Biochemist: An aspartate on a helix of this GrdX family protein from Bacillota faces our antibody Fv, with a tyrosine and a leucine nearby.

The target: MYGEFFILSNNPAIIANYNKVEAVNGDLLAVLNTARDYIHLGHKLLTHPLVGSVKPNETPYKSVIVCKEITGLDHESLSVIEGSLKVAKKMLEERPLPEWNERIKQDFQVIDQSLLDSALKSLSVY

The starting Fv: VH: QVQLVQSGAEVKKPGASVKVSCKASGYTKSDHFAHWVRQAPGQGLEWMGTILIFIDLANYAQKFQGRVSMTRDTSTSTVYMELSSLRYEDTAVYYCARTPHYYYYSSEYIGIINMAYWGQGTLVTVSS VL: QSVLTQPASVSGSPGQSITISCTGTSSDVELLDGASWYQQHPGKAPKLMIYEVSKRPSGVSSRFSGSKSGNTASLTISGLQAEDEADYYCFSIDDNGKFVFGGGTKLTVL

The predicted pose of the binder on its target:
């Protein structure tokens, strides 16, 4: 069972409709870099940022869950976030994010929400 | 552009407390991170603690644990540092330092572990 | 006394390059992976010069560069100018989420 947590997200649907969300004003990389900062401050990453079928150079949105308690530098969390940043940076450099219309952006918001909801269910079970 | 304005200089007696404020302007969001750093006359920089404004959690240097309290008022974009049981060696310039939350169209992410913007400093003098 | 050790002073002549070292006492390489450097002129607040070992914020001269080798971070200033005369501090975060400054290095331009 995990203690208290909060969500880092740039997804308008998550920011508007969920509690304990720190809104990240920026792109997917801003979300990942914010998570890395919290990991350095001693917070554990509770979700893998790049799990799922959606690539970091396709979706504009990312939501991650971070433990609120400070327990010291978690090397597993650090390894995961550094790897995620490396992959996302590489893919975005090779192919920039497309200029999606609002309908497609909303679809990606729903996908990100579904991944977040799945992660929240896993945390509540143990 | 972010601008950090701190409260004015203070003269305190040993055993008293001091509360220094740091107000941010030019930020589009009120929730961000703040560090407090002090510098005694002729000495180096000393990190005192960091407040994580969104989760309302402060992380203090062990040296100050039990004497320092860091708080925020998100409605005014202001953070506070209160140091109690003042001693002569607490005479110092007290700085707040903050980092822009994010650069939306830029790859430049400085992050909270760095101190991109600094207040002007607040001199606290502890004397009898 | 800091866990990050810097020389107390360094000096150089205009146009020269100088390097300021910052050595950790821990074998944890991650202590210096996020190292940053601050410049402070007398009576002024510090200014961020380098972050994440080698990155420069917008507006910082390319004469300033950073590097890391083993448990030592370095700040190099090329084409030394009189205005570079200041105190320089390295800064990092430890495994417990505690931040630490180096002791500072006074740079004199002769």
């Amino acid at each position: 069972m995990y203690g208290e947590f909060f969500i880092l997200s740039n997804n308008p649907a998550i920011i508007a409709n969920y509690n304990k969300v720190e809104a990240v004003n920026g792109d997917l990389l801003a979300v990942l870099n914010t998570a890395r900062d919290y990991i350095h401050l001693g917070h554990k990453l509770l979700t893998h940022p790049l799990v799922g079928s959606v690539k970091p150079n396709e979706t504009p949105y990312k939501s991650v869950i971070v433990c609120k308690e400070i327990t010291g530098l978690d090397h597993e969390s650090l390894s995961v976030i550094e790897g995620s940043l490396k992959v996302a940076k590489k893919m975005l450099e090779e192919r920039p994010l497309p200029e999606w219309n609002e309908r497609i952006k909303q679809d990606f918001q729903v996908i990100d929400q579904s991944l977040l909801d799945s992660a929240l269910k896993s945390l509540s079970v143990y | 552009q972010v601008q950090l304005v701190q409260s004015g200089a203070e003269v305190k007696k040993p055993g008293a407390s001091v509360k220094v404020s740091c107000k941010a302007s030019g930020y589009t969001k009120s929730d961000h991170f703040a560090h407090w750093v002090r510098q005694a006359p002729g000495q180096g920089l000393e990190w005192m603690g960091t407040i994580l404004i969104f989760i309302d959690l402060a992380n203090y240097a062990q040296k100050f644990q039990g004497r320092v309290s860091m708080t925020r008022d998100t409605s005014t974009s202001t953070v506070y540092m209160e140091l109690s049981s003042l001693r002569y060696e607490d005479t110092a310039v007290y700085y707040c330092a903050r980092t822009p939350h994010y650069y939306y169209y830029s790859s430049e992410y400085i992050g909270i572990i760095n101190m991109a913007y600094w207040g002007q400093g607040t001199l606290v003098t502890v004397s009898s | 006394q800091s866990v990050l050790t810097q020389p107390a002073s360094v000096s150089g002549s205009p146009g020269q390059s100088i390097t300021i070292s910052c050595t950790g006492t821990s074998s944890d390489v991650e202590l210096l992976d996020g190292a940053s450097w601050y410049q402070q002129h007398p009576g002024k607040a510090p200014k961020l010069m380098i972050y994440e070992v080698s990155k420069r914020p917008s507006g910082v001269s390319s004469r300033f560069s950073g590097s890391k080798s083993g448990n030592t971070a370095s700040l190099t200033i090329s084409g030394l100018q009189a205005e570079d005369e200041a105190d320089y501090y390295c800064f990092s975060i430890d495994d417990n989420g505690k931040f630490v400054f180096g002791g500072g290095t006074k740079l004199t331009v002769l």

Structural biologist: That is D37, near Y38 and L41. All structures and binding effects here are computed, not measured. Numbering is sequential along each chain; H: and L: mark the antibody's heavy and light chains, and unprefixed residues are the target's.

Biochemist: Describe the change in predicted affinity from H:F54P+H:G111S+H:I112L.

Structural biologist: It falls sharply, and the mutant has no reliable pose. Originally, H:F54 in CDR-H2 covers F6, K20, V21 and E22, while H:G111 and H:I112 in CDR-H3 meet D37. Proline removes the aromatic ring and may distort the loop, but the edits can't be separated.

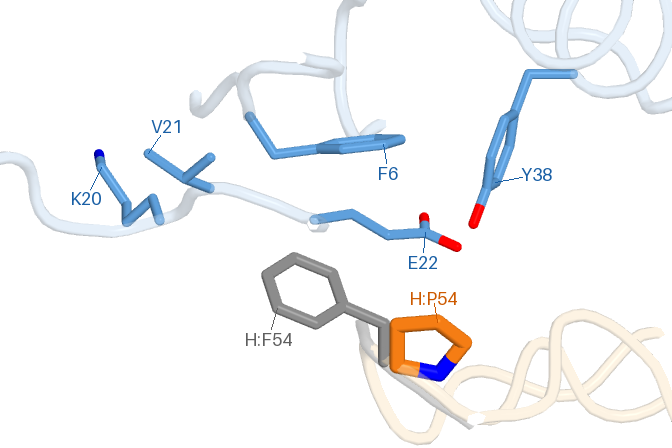
H:F54P overlaid on the starting pose near F6, K20, V21 and E22, with old side chains gray, new ones orange and target residues blue. In every panel, a dashed line is a polar contact in that particular model; the description keeps to bonds found in a majority of the models.

Biochemist: Would you keep or drop H:Y109W+L:G97A?

Structural biologist: Keep it; predicted binding improves, making it the current lead. In CDR-H3, tryptophan retains tyrosine's N33 contact and hydrogen bond to D37, and reaches A30, plausibly because its larger ring covers more helix. L:A97 in CDR-L3 settles against L41 and G72. The pose shifts, and L:D95 stops packing against L73.

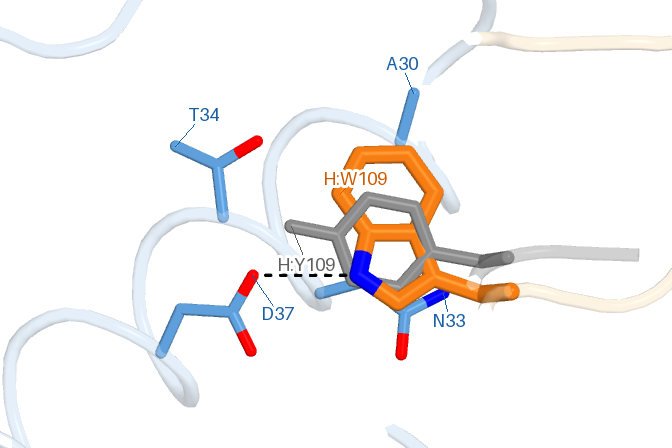
H:Y109W beside A30, N33, T34 and D37.

Biochemist: Would H:L52V+H:L57T+L:G34V make a stronger or weaker binder?

Structural biologist: Stronger, by prediction, so this becomes the current lead. Both CDR-H2 side chains shrink: H:V52 keeps Y38 but releases L41 and H43, and H:T57 only grazes I70. L:V34 newly brushes H40. The gain may come from neighbors resettling: H:N59 now meets I70 and hydrogen-bonds to L41's backbone, and L:L31 reaches L73, although L:A97 leaves L41.

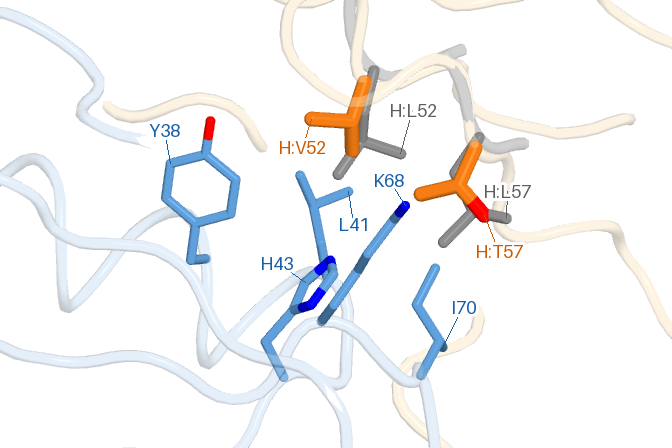
H:L52V and H:L57T with Y38, L41, H43, K68 and I70.

Biochemist: Your call on H:F33I+H:I112L: keep, cut or indifferent?

Structural biologist: Keep; modelled binding improves, and both edits enter the current lead. Position H:33 in CDR-H1 withdraws from Y38 and mostly from L41. H:L112 takes up both while preserving the backbone hydrogen bond to D37, so the smaller residue may make room for leucine. H:I113 also gains L41, though H:N59 loses its hydrogen bond.

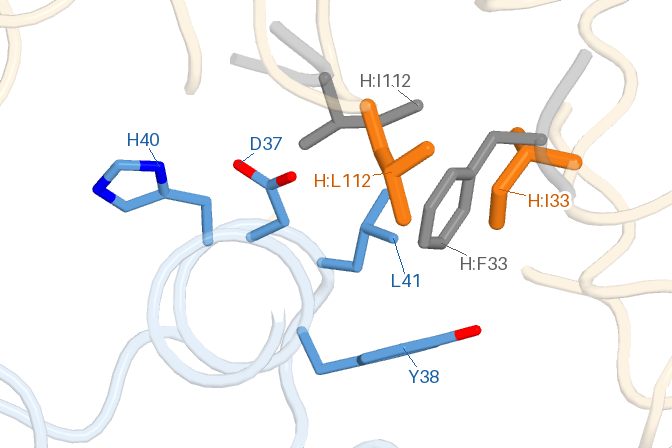
H:I112L and H:F33I with D37, Y38, H40 and L41.

Biochemist: How does predicted affinity respond to H:F54M+H:A58I+H:W109N?

Structural biologist: It falls. H:M54 only skims E22, abandoning phenylalanine's patch, and H:N109 only skims N33, losing the D37 hydrogen bond. Position H:58 stays marginal at I70. Losing both broad rings probably explains the decline.

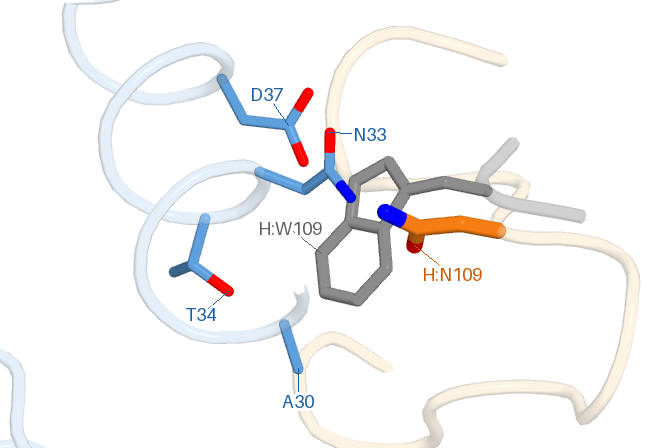
H:W109N against A30, N33, T34 and D37.

Biochemist: Keep or drop H:H101N+L:D95E?

Structural biologist: Either way; predicted binding hardly shifts, so the current lead stays. Position H:101 has no lasting target contact with either residue. In CDR-L3, the longer glutamate preserves aspartate's hydrogen bond to H75 and its backbone pairing with L73.

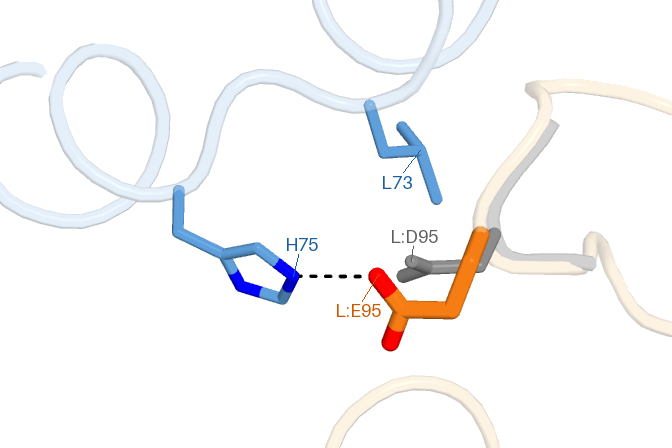
L:D95E beside L73 and H75.

Biochemist: Is H:H101N+H:E108N+L:D95E stronger or weaker?

Structural biologist: Weaker, in the model. L:E95 keeps the L73 pairing but loses H75. The only addition to the previous mutant is H:E108N, which implicates it, yet neither residue at that CDR-H3 position steadily contacts the target. The contacts don't explain how it acts.

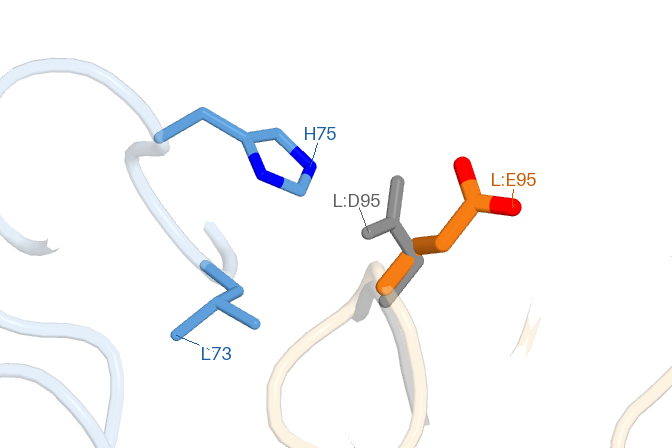
L:D95E with L73 and H75, in the mutant carrying H:E108N.

Biochemist: Keep, cut or indifferent on H:W109F+L:E52Y?

Structural biologist: Cut; predicted binding worsens. H:F109 retains only N33 and has no donor to replace the indole's hydrogen bond to D37. In CDR-L2, L:Y52 does hydrogen-bond to D37, but forfeits glutamate's salt bridge with R36. Either loss could be responsible.

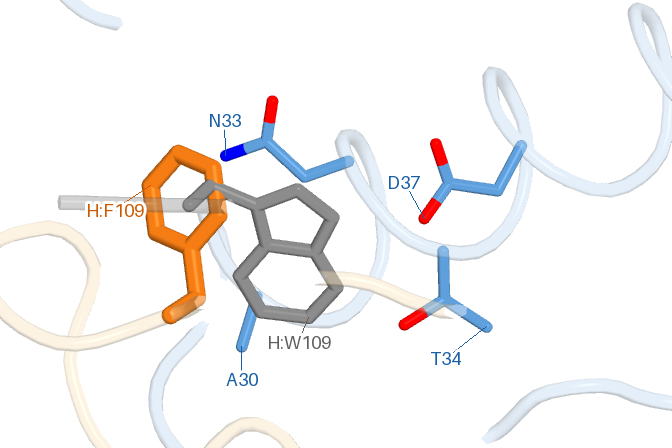
H:W109F near A30, N33, T34 and D37.

Biochemist: What happens to predicted affinity with H:I33M+H:I55F+L:D95S?

Structural biologist: It falls steeply. H:M33 reaches D37, Y38 and L41, and H:F55 keeps isoleucine's contacts with F6 and K68. However, H:F54 loses F6 and K20, and H:I113 loses L41, suggesting that the added bulk displaces neighbors. L:S95 also gives up the H75 hydrogen bond.

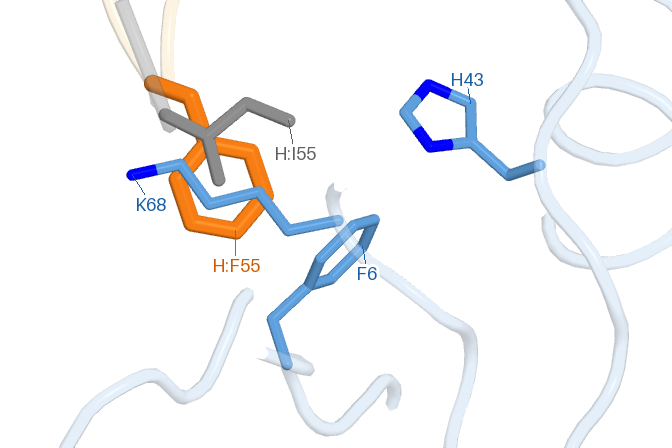
H:I55F beside F6, H43 and K68.

Biochemist: Would you keep H:V52T+H:N59P+L:F99D?

Structural biologist: Drop it; predicted binding suffers badly, and no dependable pose emerges. In the current lead these positions rest against Y38, I70 and L41, respectively. A hydroxyl and a charge may suit that hydrophobic surface poorly, and proline could strain CDR-H2.

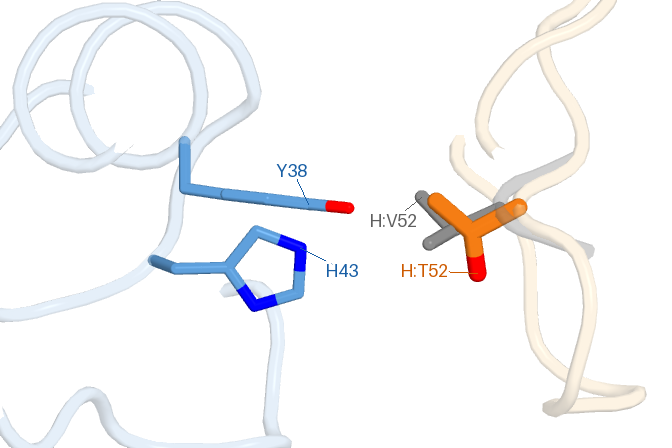
H:V52T superimposed on the current lead's pose, near Y38 and H43.

Biochemist: Stronger or weaker with H:T50V+H:I55V+L:D95N?

Structural biologist: Neither; predicted binding is comparable, and the current lead stands. H:V50 sits more firmly against L41 than threonine does, and the smaller H:V55 still reaches F6 and K68. L:N95 loses the hydrogen bonds to L73 and H75. Gains and losses may cancel.

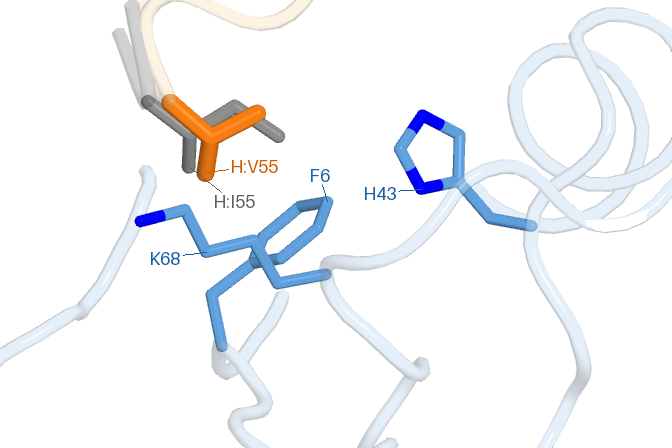
H:I55V beside F6, H43 and K68.

Biochemist: Give me a call on H:Y102S+H:S106R.

Structural biologist: Indifferent; modelled binding is flat, so neither is adopted. In CDR-H3, H:S102 surrenders tyrosine's packing and hydrogen bond with N25. H:R106 forms a salt bridge with D27, which serine only brushes, perhaps compensating.

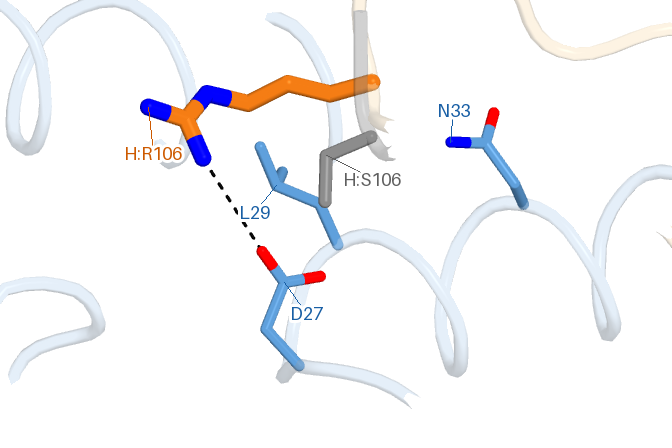
H:S106R with D27, L29 and N33.

Biochemist: Describe predicted affinity after H:F54K+H:W109S.

Structural biologist: It falls a long way. H:K54 hydrogen-bonds to V21's backbone and keeps E22, but leaves F6 and K20. H:S109 loses hold of the helix altogether. Polar replacements apparently can't match the surface these rings cover, though their separate costs are unknown.

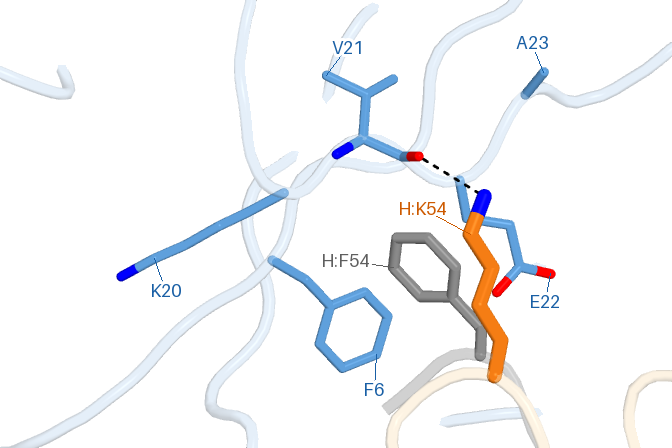
H:F54K near F6, K20, V21, E22 and A23.

Biochemist: Keep or drop H:H32S+L:N96D?

Structural biologist: Either way; predicted binding stays about level, and the current lead is unchanged. In CDR-H1, H:S32 loses histidine's packing and hydrogen bond with E22, so those seem dispensable. Position L:96 only grazes G72 and L73, whether neutral or charged.

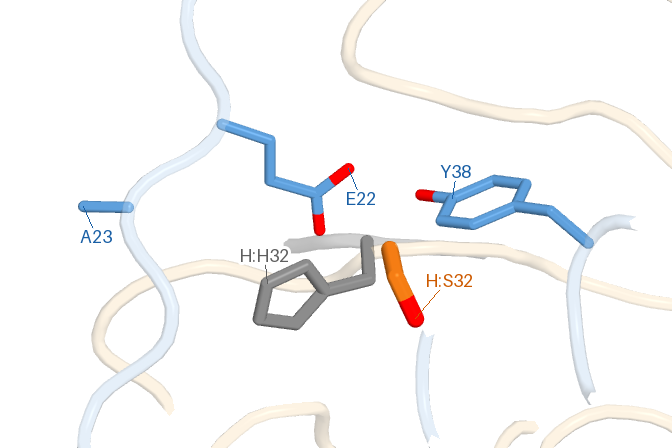
H:H32S near E22, A23 and Y38.

Biochemist: Would you call H:I113S+L:F99K stronger or weaker?

Structural biologist: Predicted to be much weaker, without a trustworthy pose. In the current lead, H:I113 and L:F99 both lie against L41, and H:I113 also meets H40. Serine and lysine probably dismantle that hydrophobic cover.

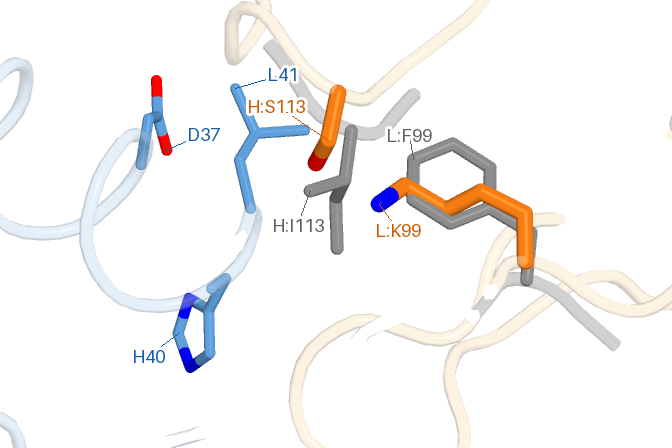
H:I113S and L:F99K with D37, H40 and L41.

Biochemist: And your call on H:G111R+H:L112K+L:D95E?

Structural biologist: Indifferent; predicted binding is flat. H:R111 adds a salt bridge with D37 and a hydrogen bond to H40, but approaches the like-charged R36. H:K112 pairs with E22 and keeps D37 and Y38, yet releases L41. H:H32 and L:E95 lose their bonds to E22 and H75. The new charge pairs may merely offset these costs.

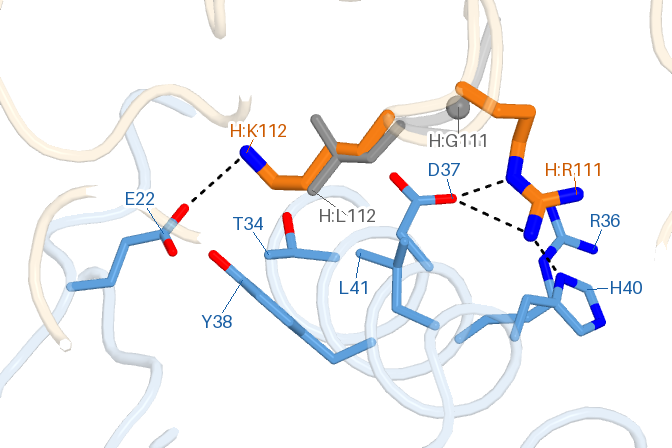
H:L112K and H:G111R with E22, R36, D37, Y38, H40 and L41.

Biochemist: Which design comes out best overall?

Structural biologist: The current lead, carrying H:F33I+H:L52V+H:L57T+H:Y109W+H:I112L+L:G34V+L:G97A. Its modelled interface is confident, and its predicted binding is far better than the start's.

Its sequence: VH: QVQLVQSGAEVKKPGASVKVSCKASGYTKSDHIAHWVRQAPGQGLEWMGTIVIFIDTANYAQKFQGRVSMTRDTSTSTVYMELSSLRYEDTAVYYCARTPHYYYYSSEWIGLINMAYWGQGTLVTVSS VL: QSVLTQPASVSGSPGQSITISCTGTSSDVELLDVASWYQQHPGKAPKLMIYEVSKRPSGVSSRFSGSKSGNTASLTISGLQAEDEADYYCFSIDDNAKFVFGGGTKLTVL

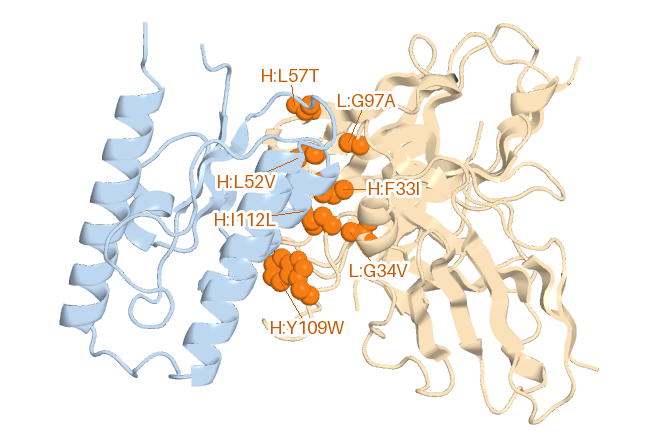
The whole final complex, with the target pale blue, the binder pale orange and side chains differing from the start as orange spheres.

Biochemist: So what does this target want from a binder?

Structural biologist: The predictions favor hydrophobic cover around polar anchors, with the caveat that every mutant combines edits. Along the helix, they favor tryptophan at H:109, spanning A30 to D37 and hydrogen-bonding to the aspartate. Leucine at H:112 holds D37 through its backbone and covers Y38 and L41, with compact residues at H:33 and H:52 nearby. H:I113 and L:F99 complete the cover over L41.

Elsewhere, they favor phenylalanine at H:54 over F6 and K20 through E22, a modest aliphatic residue at H:55, and glutamate at L:52 opposite R36. Positions H:32, H:101 and L:96 look tolerant, and extra salt bridges bring no net predicted gain. The predictions argue against replacing the H:54 and H:109 rings, putting proline in CDR-H2, enlarging H:33 and H:55 together, neutralizing H:E108, or making H:113 and L:99 polar.